# Mutating a nanobody against an HPr domain-containing protein

The target was an HPr domain-containing protein from unclassified Gammaproteobacteria, possibly one domain of a longer chain: MDSVHRQTVQIVNRLGLHARASSRFVQTAQRYAADVTVNVESRTANGKSIMSVMGLEGSCGKDIEIITTGEDATAALSALVDLIAARFGEAE

The starting binder was a 124-residue nanobody: QVQLQESGGGLVQAGGSLRLSCAASGRIDSRYYMGWFRQAPGKEREFVATVYLNIPATVYADFVKGRFTLSRDNAKNMVYLQMNSLKPEDTAVYYCGAGRPGDGSSEAERYDYWGQGTQVTVSS

Modelled complex:
């Protein structure tokens, strides 16, 4: 059975899920076999689709819920939470 | 730079509980995450849990299944792993580690600092 992992975190980079941050999110998610679902308020995205993630309107300060499912779901979740904690590699 | 010291290990009966502590000294700042790994004899270090210091987020390994809770006390530079419903399979040396956010806080290679480890033995 596939394991399901979920974590809600706050977006902490100033620009939020703008195009570059969204691209990095998707690139990171695509490295894993796990399914990645992302929620911001009432919006839901496929975490491996750039168009879907950009549609979340994930601005700084908003909560993002990340749900991963599959054999490598823990590694996927860890990597995505880690990326958010690192401000998507942005200085602010 | 950062020095880590684990404590709280010991011998416990199956079904019991232990609370591990990790004290961090040196320059711990909000850019670090801290986590726990474990290593049984003849095996590689296995991810247990990680907590981030700059955001309220915690990641757990699948085998934890709600039995362990990772928490922090920033005022004391302490991280705690509360382990409940312990099983003989949980027997291992538990290591506290610290690293900086990037790719993969669940991967031991991403940690910059390690403590000496604390033995947890769960008897049947």
């Amino acid at each position: 059975m596939d394991s399901v992992h979920r974590q809600t975190v706050q977006i902490v980079n100033r620009l939020g899920l703008h195009a570059r941050a969204s691209s990095r999110f998707v690139q990171t998610a695509q490295r894993y076999a796990a399914d990645v679902t992302v929620n911001v308020e009432s919006r839901t995205a496929n975490g491996k689709s750039i168009m879907s993630v950009m549609g979340l309107e994930g601005s700084c300060g908003k909560d993002i819920e990340i749900i991963t499912t599959g054999e490598d779901a823990t590694a996927a979740l860890s990597a995505l939470v880690d990326l958010i904690a690192a401000r998507f590699g942005e200085a602010e | 730079q950062v020095q880590l010291q684990e404590s709280g290990g010991g011998l416990v009966q199956a079904g019991g509980s232990l609370r591990l502590s990790c004290a961090a000294s040196g320059r711990i700042d909000s850019r670090y995450y801290m986590g726990w790994f474990r290593q049984a004899p003849g095996k590689e270090r296995e991810f247990v849990a990680t907590v981030y210091l700059n955001i309220p987020a915690t990641v757990y390994a699948d085998f934890v299944k709600g039995r362990f809770t990772l928490s922090r006390d920033n005022a004391k530079n302490m991280v705690y792993l509360q382990m409940n419903s312990l099983k003989p399979e949980d027997t291992a040396v538990y290591y506290c580690g610290a690293g900086r956010p990037g790719d993969g806080s669940s991967e031991a290679e991403r940690y910059d600092y390690w403590g000496q480890g604390t033995q947890v033995t769960v008897s049947s």

The site comprised a target helix running from T74 to A86, a neighboring strand bearing H5, Q7 and V9, and the loop residue V12. The binder's CDR2 loop bridged strand and helix, while CDR3 lay along the helix around the acidic target residue D82. Residues are numbered sequentially, without an antibody scheme.

All structures and binding changes here are computational predictions, not observations. Each mutant was compared with the baseline, the best design up to that point, and every mutation was in the binder.

## Y52F + G102S + D103W

The calculation disfavored this mutant, which had no reliable bound structure. In the baseline, the hydroxyl-bearing Y52 had hydrogen-bonded to target D82 and the backbone of target S78. Binder G102 and D103 had bonded to D82 through their backbones, and D103 had formed a salt bridge with target R31. Removing both a hydroxyl and a charge may have cost too much polar anchoring.

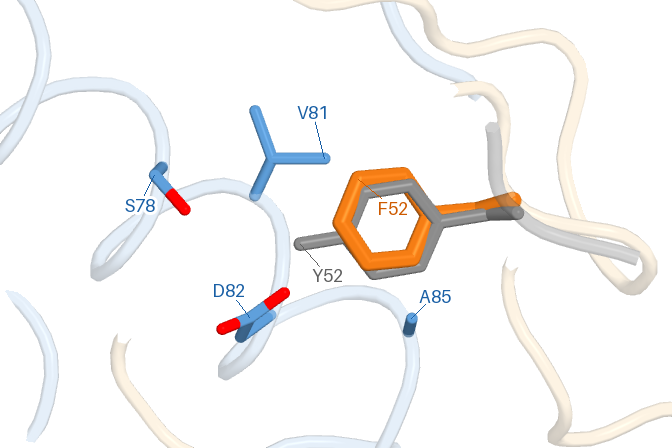
Y52F beside target S78, V81, D82 and A85, with the old side chain gray, the new one orange and target residues blue. Throughout, dashed lines are the polar contacts of just the one model drawn; some don't hold up in repeat predictions, and the text doesn't count them.

## Y52F + I55V

This pair was computed to be unfavorable. Besides removing the hydroxyl at position 52, it shortened binder I55, which had packed against target V9, V12 and A85. The mutant could not be placed with confidence, so neither mutation's share was clear.

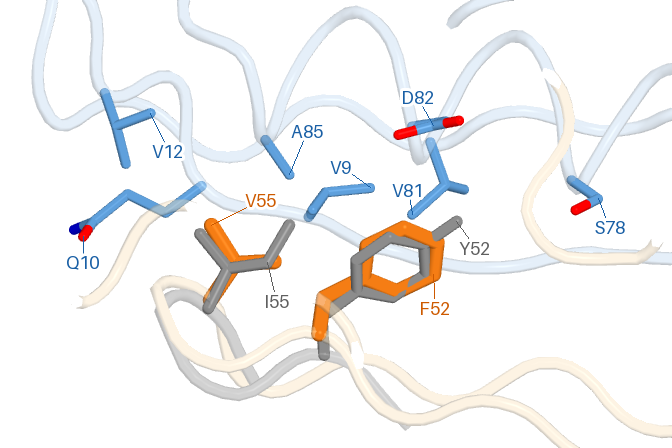
Y52F + I55V with target V9, Q10, V12, S78, V81, D82 and A85.

## A57V + D103T

A57V + D103T was disfavored by the calculation and gave no dependable complex. Binder A57 had rested against target Q7, where a branched valine may have been crowded. Threonine at 103 also lacked the charge needed to pair with target R31.

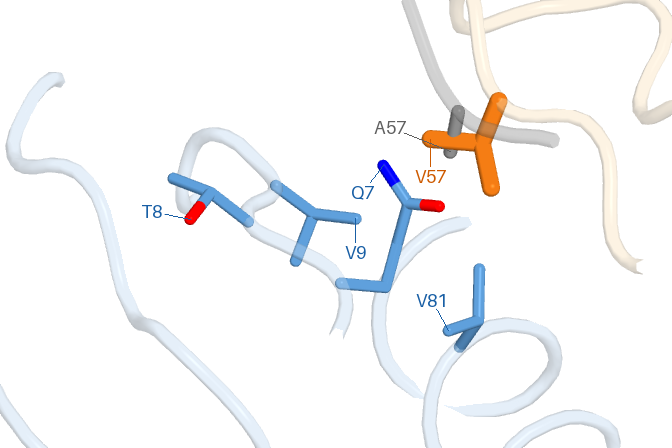
A57V near target Q7, T8, V9 and V81.

## Y52R + N54S

The computed effect was unfavorable, and the binding mode was uncertain. Arginine replaced a ring that had covered target V81, D82 and A85, perhaps a poor exchange on a partly nonpolar surface. Serine may have been too short to reproduce the hydrogen bond from binder N54 to the backbone of target A85.

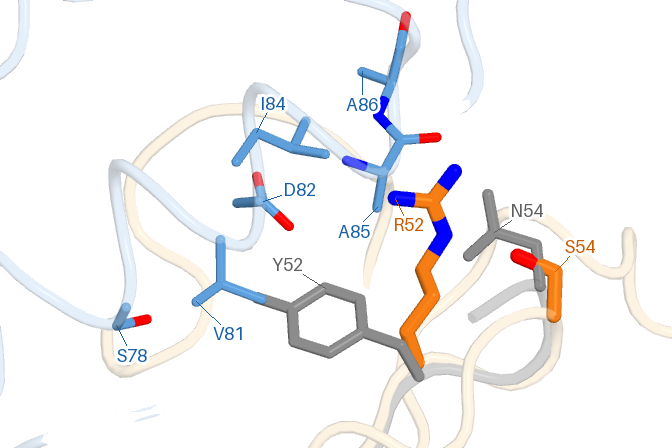
Y52R + N54S laid onto the baseline pose, with target S78, V81, D82, I84, A85 and A86.

## S105D + S106D

The calculation disfavored the two aspartates and settled on no convincing orientation. Both binder serines had hydrogen-bonded to target S78. Their replacements added negative charge near target D82, making repulsion a plausible cause.

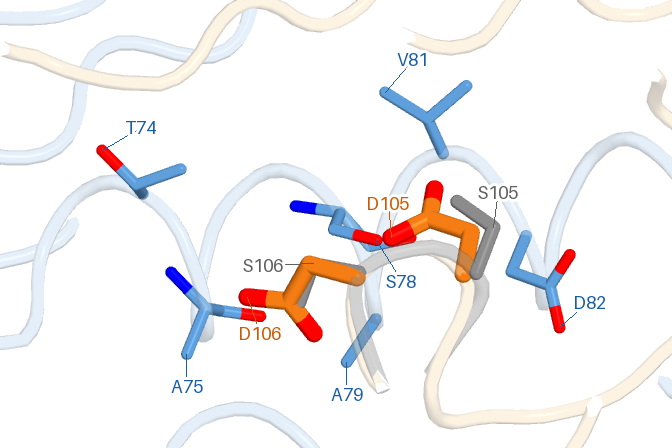
S105D + S106D laid onto the baseline pose, with target T74, A75, S78, A79, V81 and D82.

## Y33K + Y52F + P101V

This mutant was favored by the calculation and became the baseline. In CDR1, Y33 had only grazed target D82, whereas K33 formed a salt bridge with it. Binder F52 lost the tyrosine's hydrogen bonds but still packed on target V81, D82 and A85. Binder V101 kept the proline's contacts with target A85 and A86 while leaving D82.

Y52F had appeared in two disfavored mutants, so its partners evidently mattered. The lysine may have replaced the hydroxyl as a partner for D82, although no mutation was tested alone.

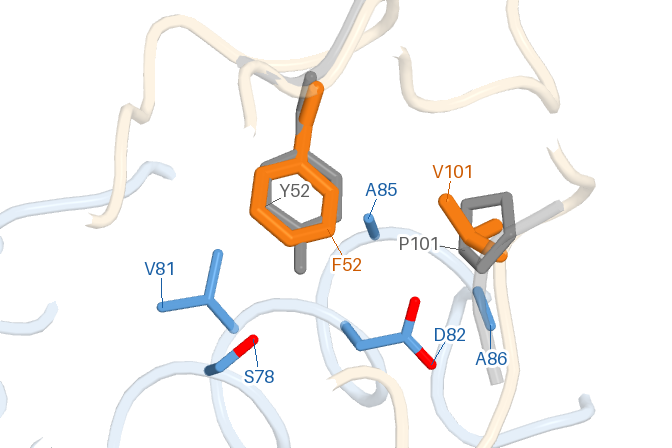
Y52F + P101V against target S78, V81, D82, A85 and A86.

## P56N + V101R

This combination was computed to be strongly unfavorable, with no trustworthy bound arrangement. Binder P56 had merely brushed target Q7 and T8, but V101 had packed on target A85 and A86. A long, charged arginine probably suited those alanines poorly, especially with target R87 nearby.

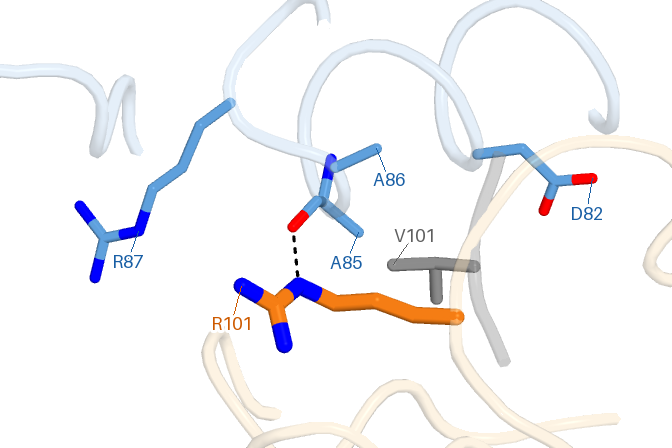
V101R near target D82, A85, A86 and R87.

## G102R + S106G

The calculation disfavored this pair. Binder R102 kept the glycine's backbone hydrogen bond to target D82 but added no salt bridge. Position 106 exchanged marginal contact with target A75 and S78 for marginal contact with target R31. The contacts offered little explanation, though moving a glycine could have altered the loop's preferred shape.

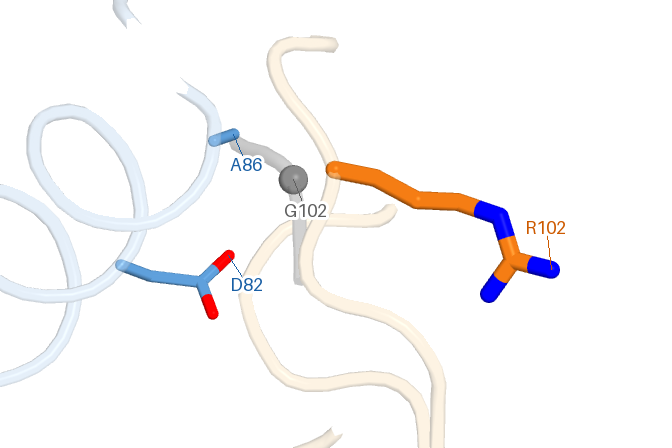
G102R beside target D82 and A86.

## F52M + V101A

F52M + V101A was strongly disfavored by the calculation, and no credible complex emerged. Binder F52 and V101 had together covered target V81, D82, A85 and A86. Exchanging a rigid ring for a flexible chain while trimming valine to alanine probably left that stretch of helix poorly packed.

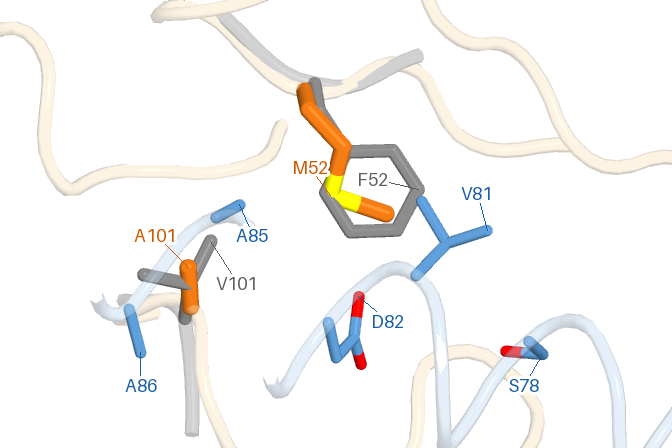
F52M + V101A with target S78, V81, D82, A85 and A86.

## V59M + S106T

The computed effect was essentially neutral, and the baseline was retained. Framework-adjacent M59 extended the valine's packing from target S78 to L77 and V81, while binder T106 remained peripheral. Binder D62 gained a hydrogen bond to target T74 but stopped packing on target H5. Broader contact thus brought no net predicted gain.

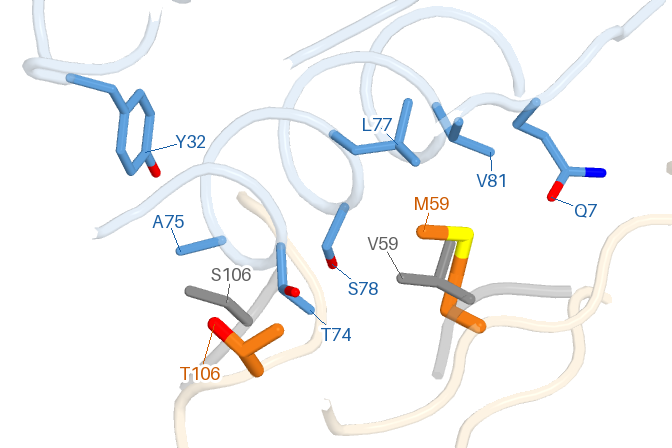
V59M + S106T with target Q7, Y32, T74, A75, L77, S78 and V81.

## I28T + I55V

The calculation favored this pair, and both mutations were carried forward. Binder position 28 had no persistent target contact before or after. V55 kept its packing on target V9 and A85 but lost V12, and the backbone of binder P56 gained a hydrogen bond to target Q7. The shorter side chain may have let CDR2 settle against the strand. I55V had earlier been part of a disfavored mutant, on a binder lacking K33 and V101.

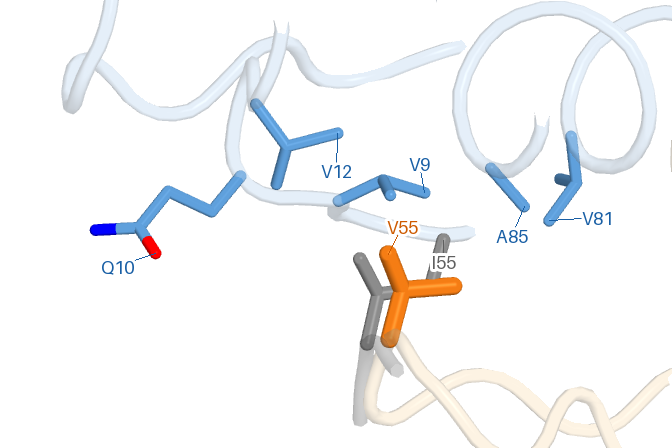
I55V among target V9, Q10, V12, V81 and A85.

## R31H + V59L + G102V

This mutant was computed to be highly unfavorable and could not be positioned reliably. Binder R31 had packed against target R87 despite their like charges, and any relief from histidine did not rescue the combination. Leucine enlarged position 59 beside target L77 and S78. Since methionine had been tolerated there, suspicion fell partly on branched V102, which may have strained the backbone that bonded to target D82.

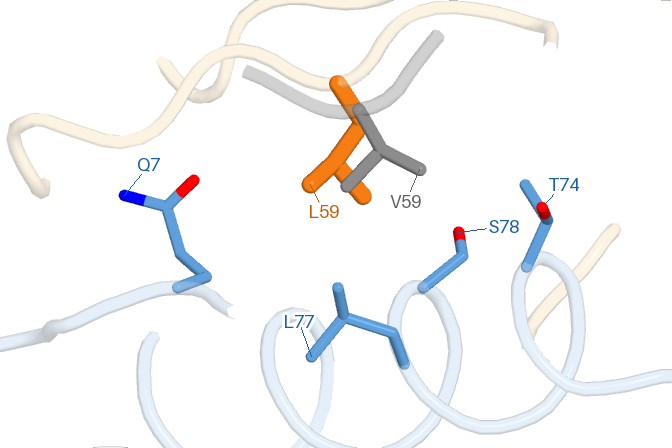
V59L near target Q7, T74, L77 and S78.

## P56R + D103S

Favored by the calculation, this mutant became the next baseline. Binder D103 had by now lost any lasting target contact, whereas S103 made a backbone hydrogen bond to target D82. Removing a negative charge may have eased that approach.

Binder R56 lost the proline's bond to target Q7 and only skimmed Q7, T8 and Q10. Its neighbor V55, however, gained a backbone-to-backbone hydrogen bond with target Q10 and packing on target I84, suggesting that replacing proline let the loop adjust.

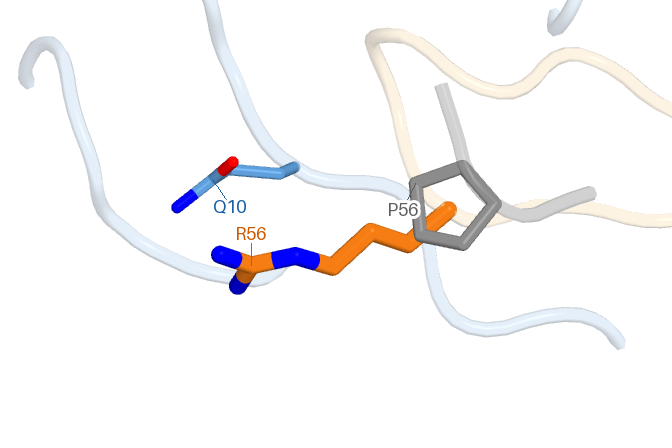
P56R beside target Q10.

## V55I + V101P + S103D

Restoring these three starting residues was strongly disfavored by the calculation. Binder I55 still packed on target V9, V12 and A85 but lost I84 and the backbone bond to Q10. P101 regained contact with target D82, while D103 lost its bond to D82 and only grazed target R24 and L83. The result supported the three replaced residues as a group.

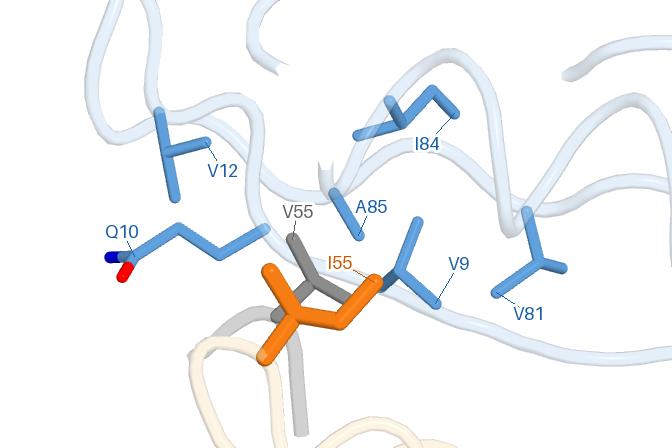
V55I among target V9, Q10, V12, V81, I84 and A85.

## F52Y + R56Y

The two tyrosines were computed to be unfavorable. Binder Y52 recovered its hydrogen bond to the backbone of target S78, though not the one to D82, and Y56 scarcely reached target Q7. The close approach of binder R31 to target R87 disappeared, but so did V55's packing on target I84. An added hydrogen bond and one less repulsion were not enough, possibly because CDR2 sat less snugly.

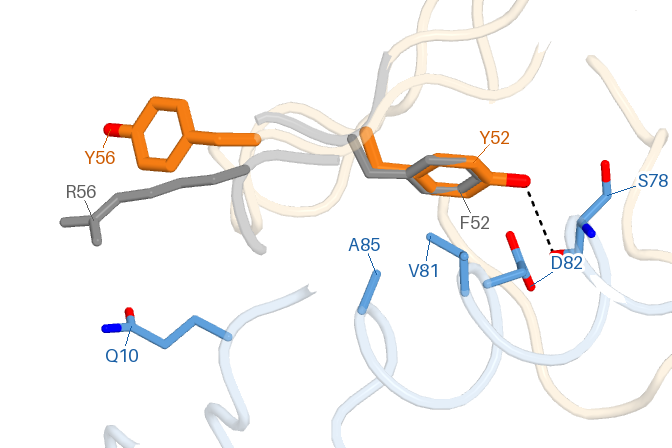
F52Y + R56Y with target Q10, S78, V81, D82 and A85.

## K33R + N54H + G102W

The calculation strongly disfavored this mutant. Binder R33 preserved the salt bridge to target D82, and W102 preserved the backbone bond to it. H54 still packed on target A85 but lost the asparagine's hydrogen bond. Although binder F52 gained contact with target S78, V55 lost Q10 and I84. The missing bond at 54 and the bulk at 102 were both plausible causes.

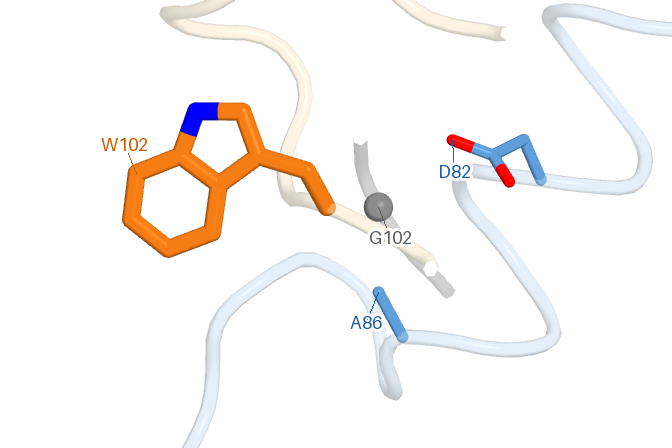
G102W beside target D82 and A86.

## V101L + S103R

This pair was neither favored nor disfavored by the calculation, so the baseline stayed. Binder L101 packed on target A85 and A86 as valine had, while R103 made no lasting contact, forfeiting the backbone bond to target D82. Binder V55 again lost target Q10 and I84. New packing of binder F52 on target S78 and a backbone bond from binder T58 to target Q7 may have compensated.

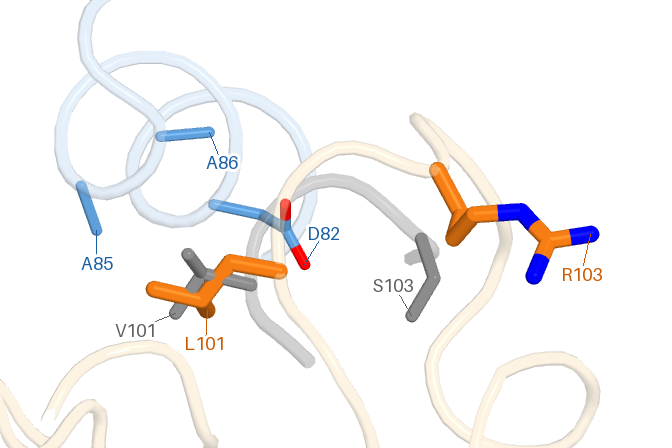
V101L + S103R with target D82, A85 and A86.

## K33R + F52M

The computed outcome was unfavorable, despite added contacts. Binder R33 kept the salt bridge, packed on target D82 and hydrogen-bonded to target S78, while M52 touched the same residues as phenylalanine. Binder E107 and R110 also reached target S78 and D82, respectively. The contacts did not explain the decline, though methionine may have fitted less firmly than a ring.

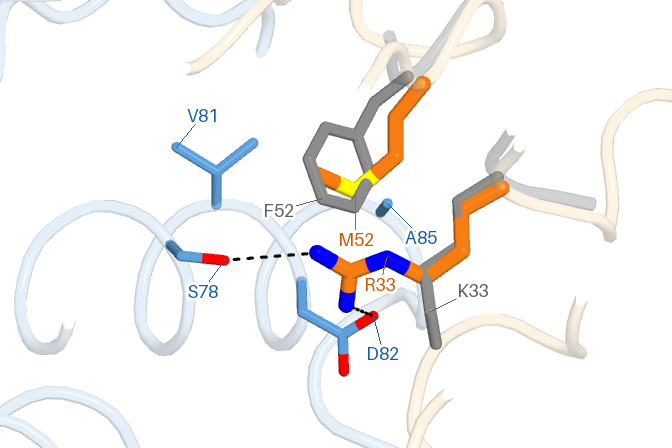
F52M + K33R against target S78, V81, D82 and A85.

## The final design and what the target wants

The best design carried I28T + Y33K + Y52F + I55V + P56R + P101V + D103S: QVQLQESGGGLVQAGGSLRLSCAASGRTDSRYKMGWFRQAPGKEREFVATVFLNVRATVYADFVKGRFTLSRDNAKNMVYLQMNSLKPEDTAVYYCGAGRVGSGSSEAERYDYWGQGTQVTVSS

It was strongly favored over the starting nanobody by the calculation, although its predicted interface was only moderately confident.

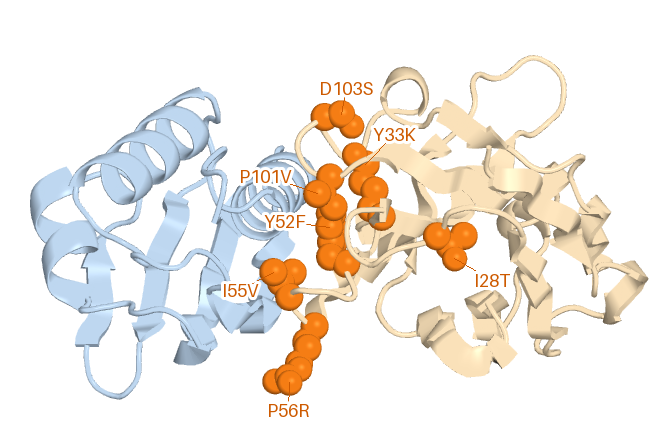
The final complex, with the target pale blue, the binder pale orange and side chains that differ from the start as orange spheres.

The predictions favored a binder organized around target D82, with lysine at 33 supplying a salt bridge and the backbone of residues 102 to 104 supplying hydrogen bonds. Glycine at 102 and small, neutral residues at 103 and 105 suited this arrangement, though arginine at 103 was tolerated in one pairing.

Around that polar center, they favored nonpolar packing: phenylalanine at 52 over target V81 and A85 once K33 and V101 were present, valine at 55 against target V9, V12, I84 and A85, and valine or perhaps leucine at 101 on target A85 and A86. Binder N54 bonded to the helix backbone, while F47, A57, V59 and D62 completed the edge of the interface.

Mutants that replaced G102 or N54, added aspartates to CDR3, put methionine or arginine at 52, or put arginine or alanine at 101 were all disfavored. Because mutations always came in groups, these are cautions about combinations. Overall, the predictions favored a charge partner for D82 surrounded by well-fitted nonpolar side chains, and extra contacts alone did not ensure a gain.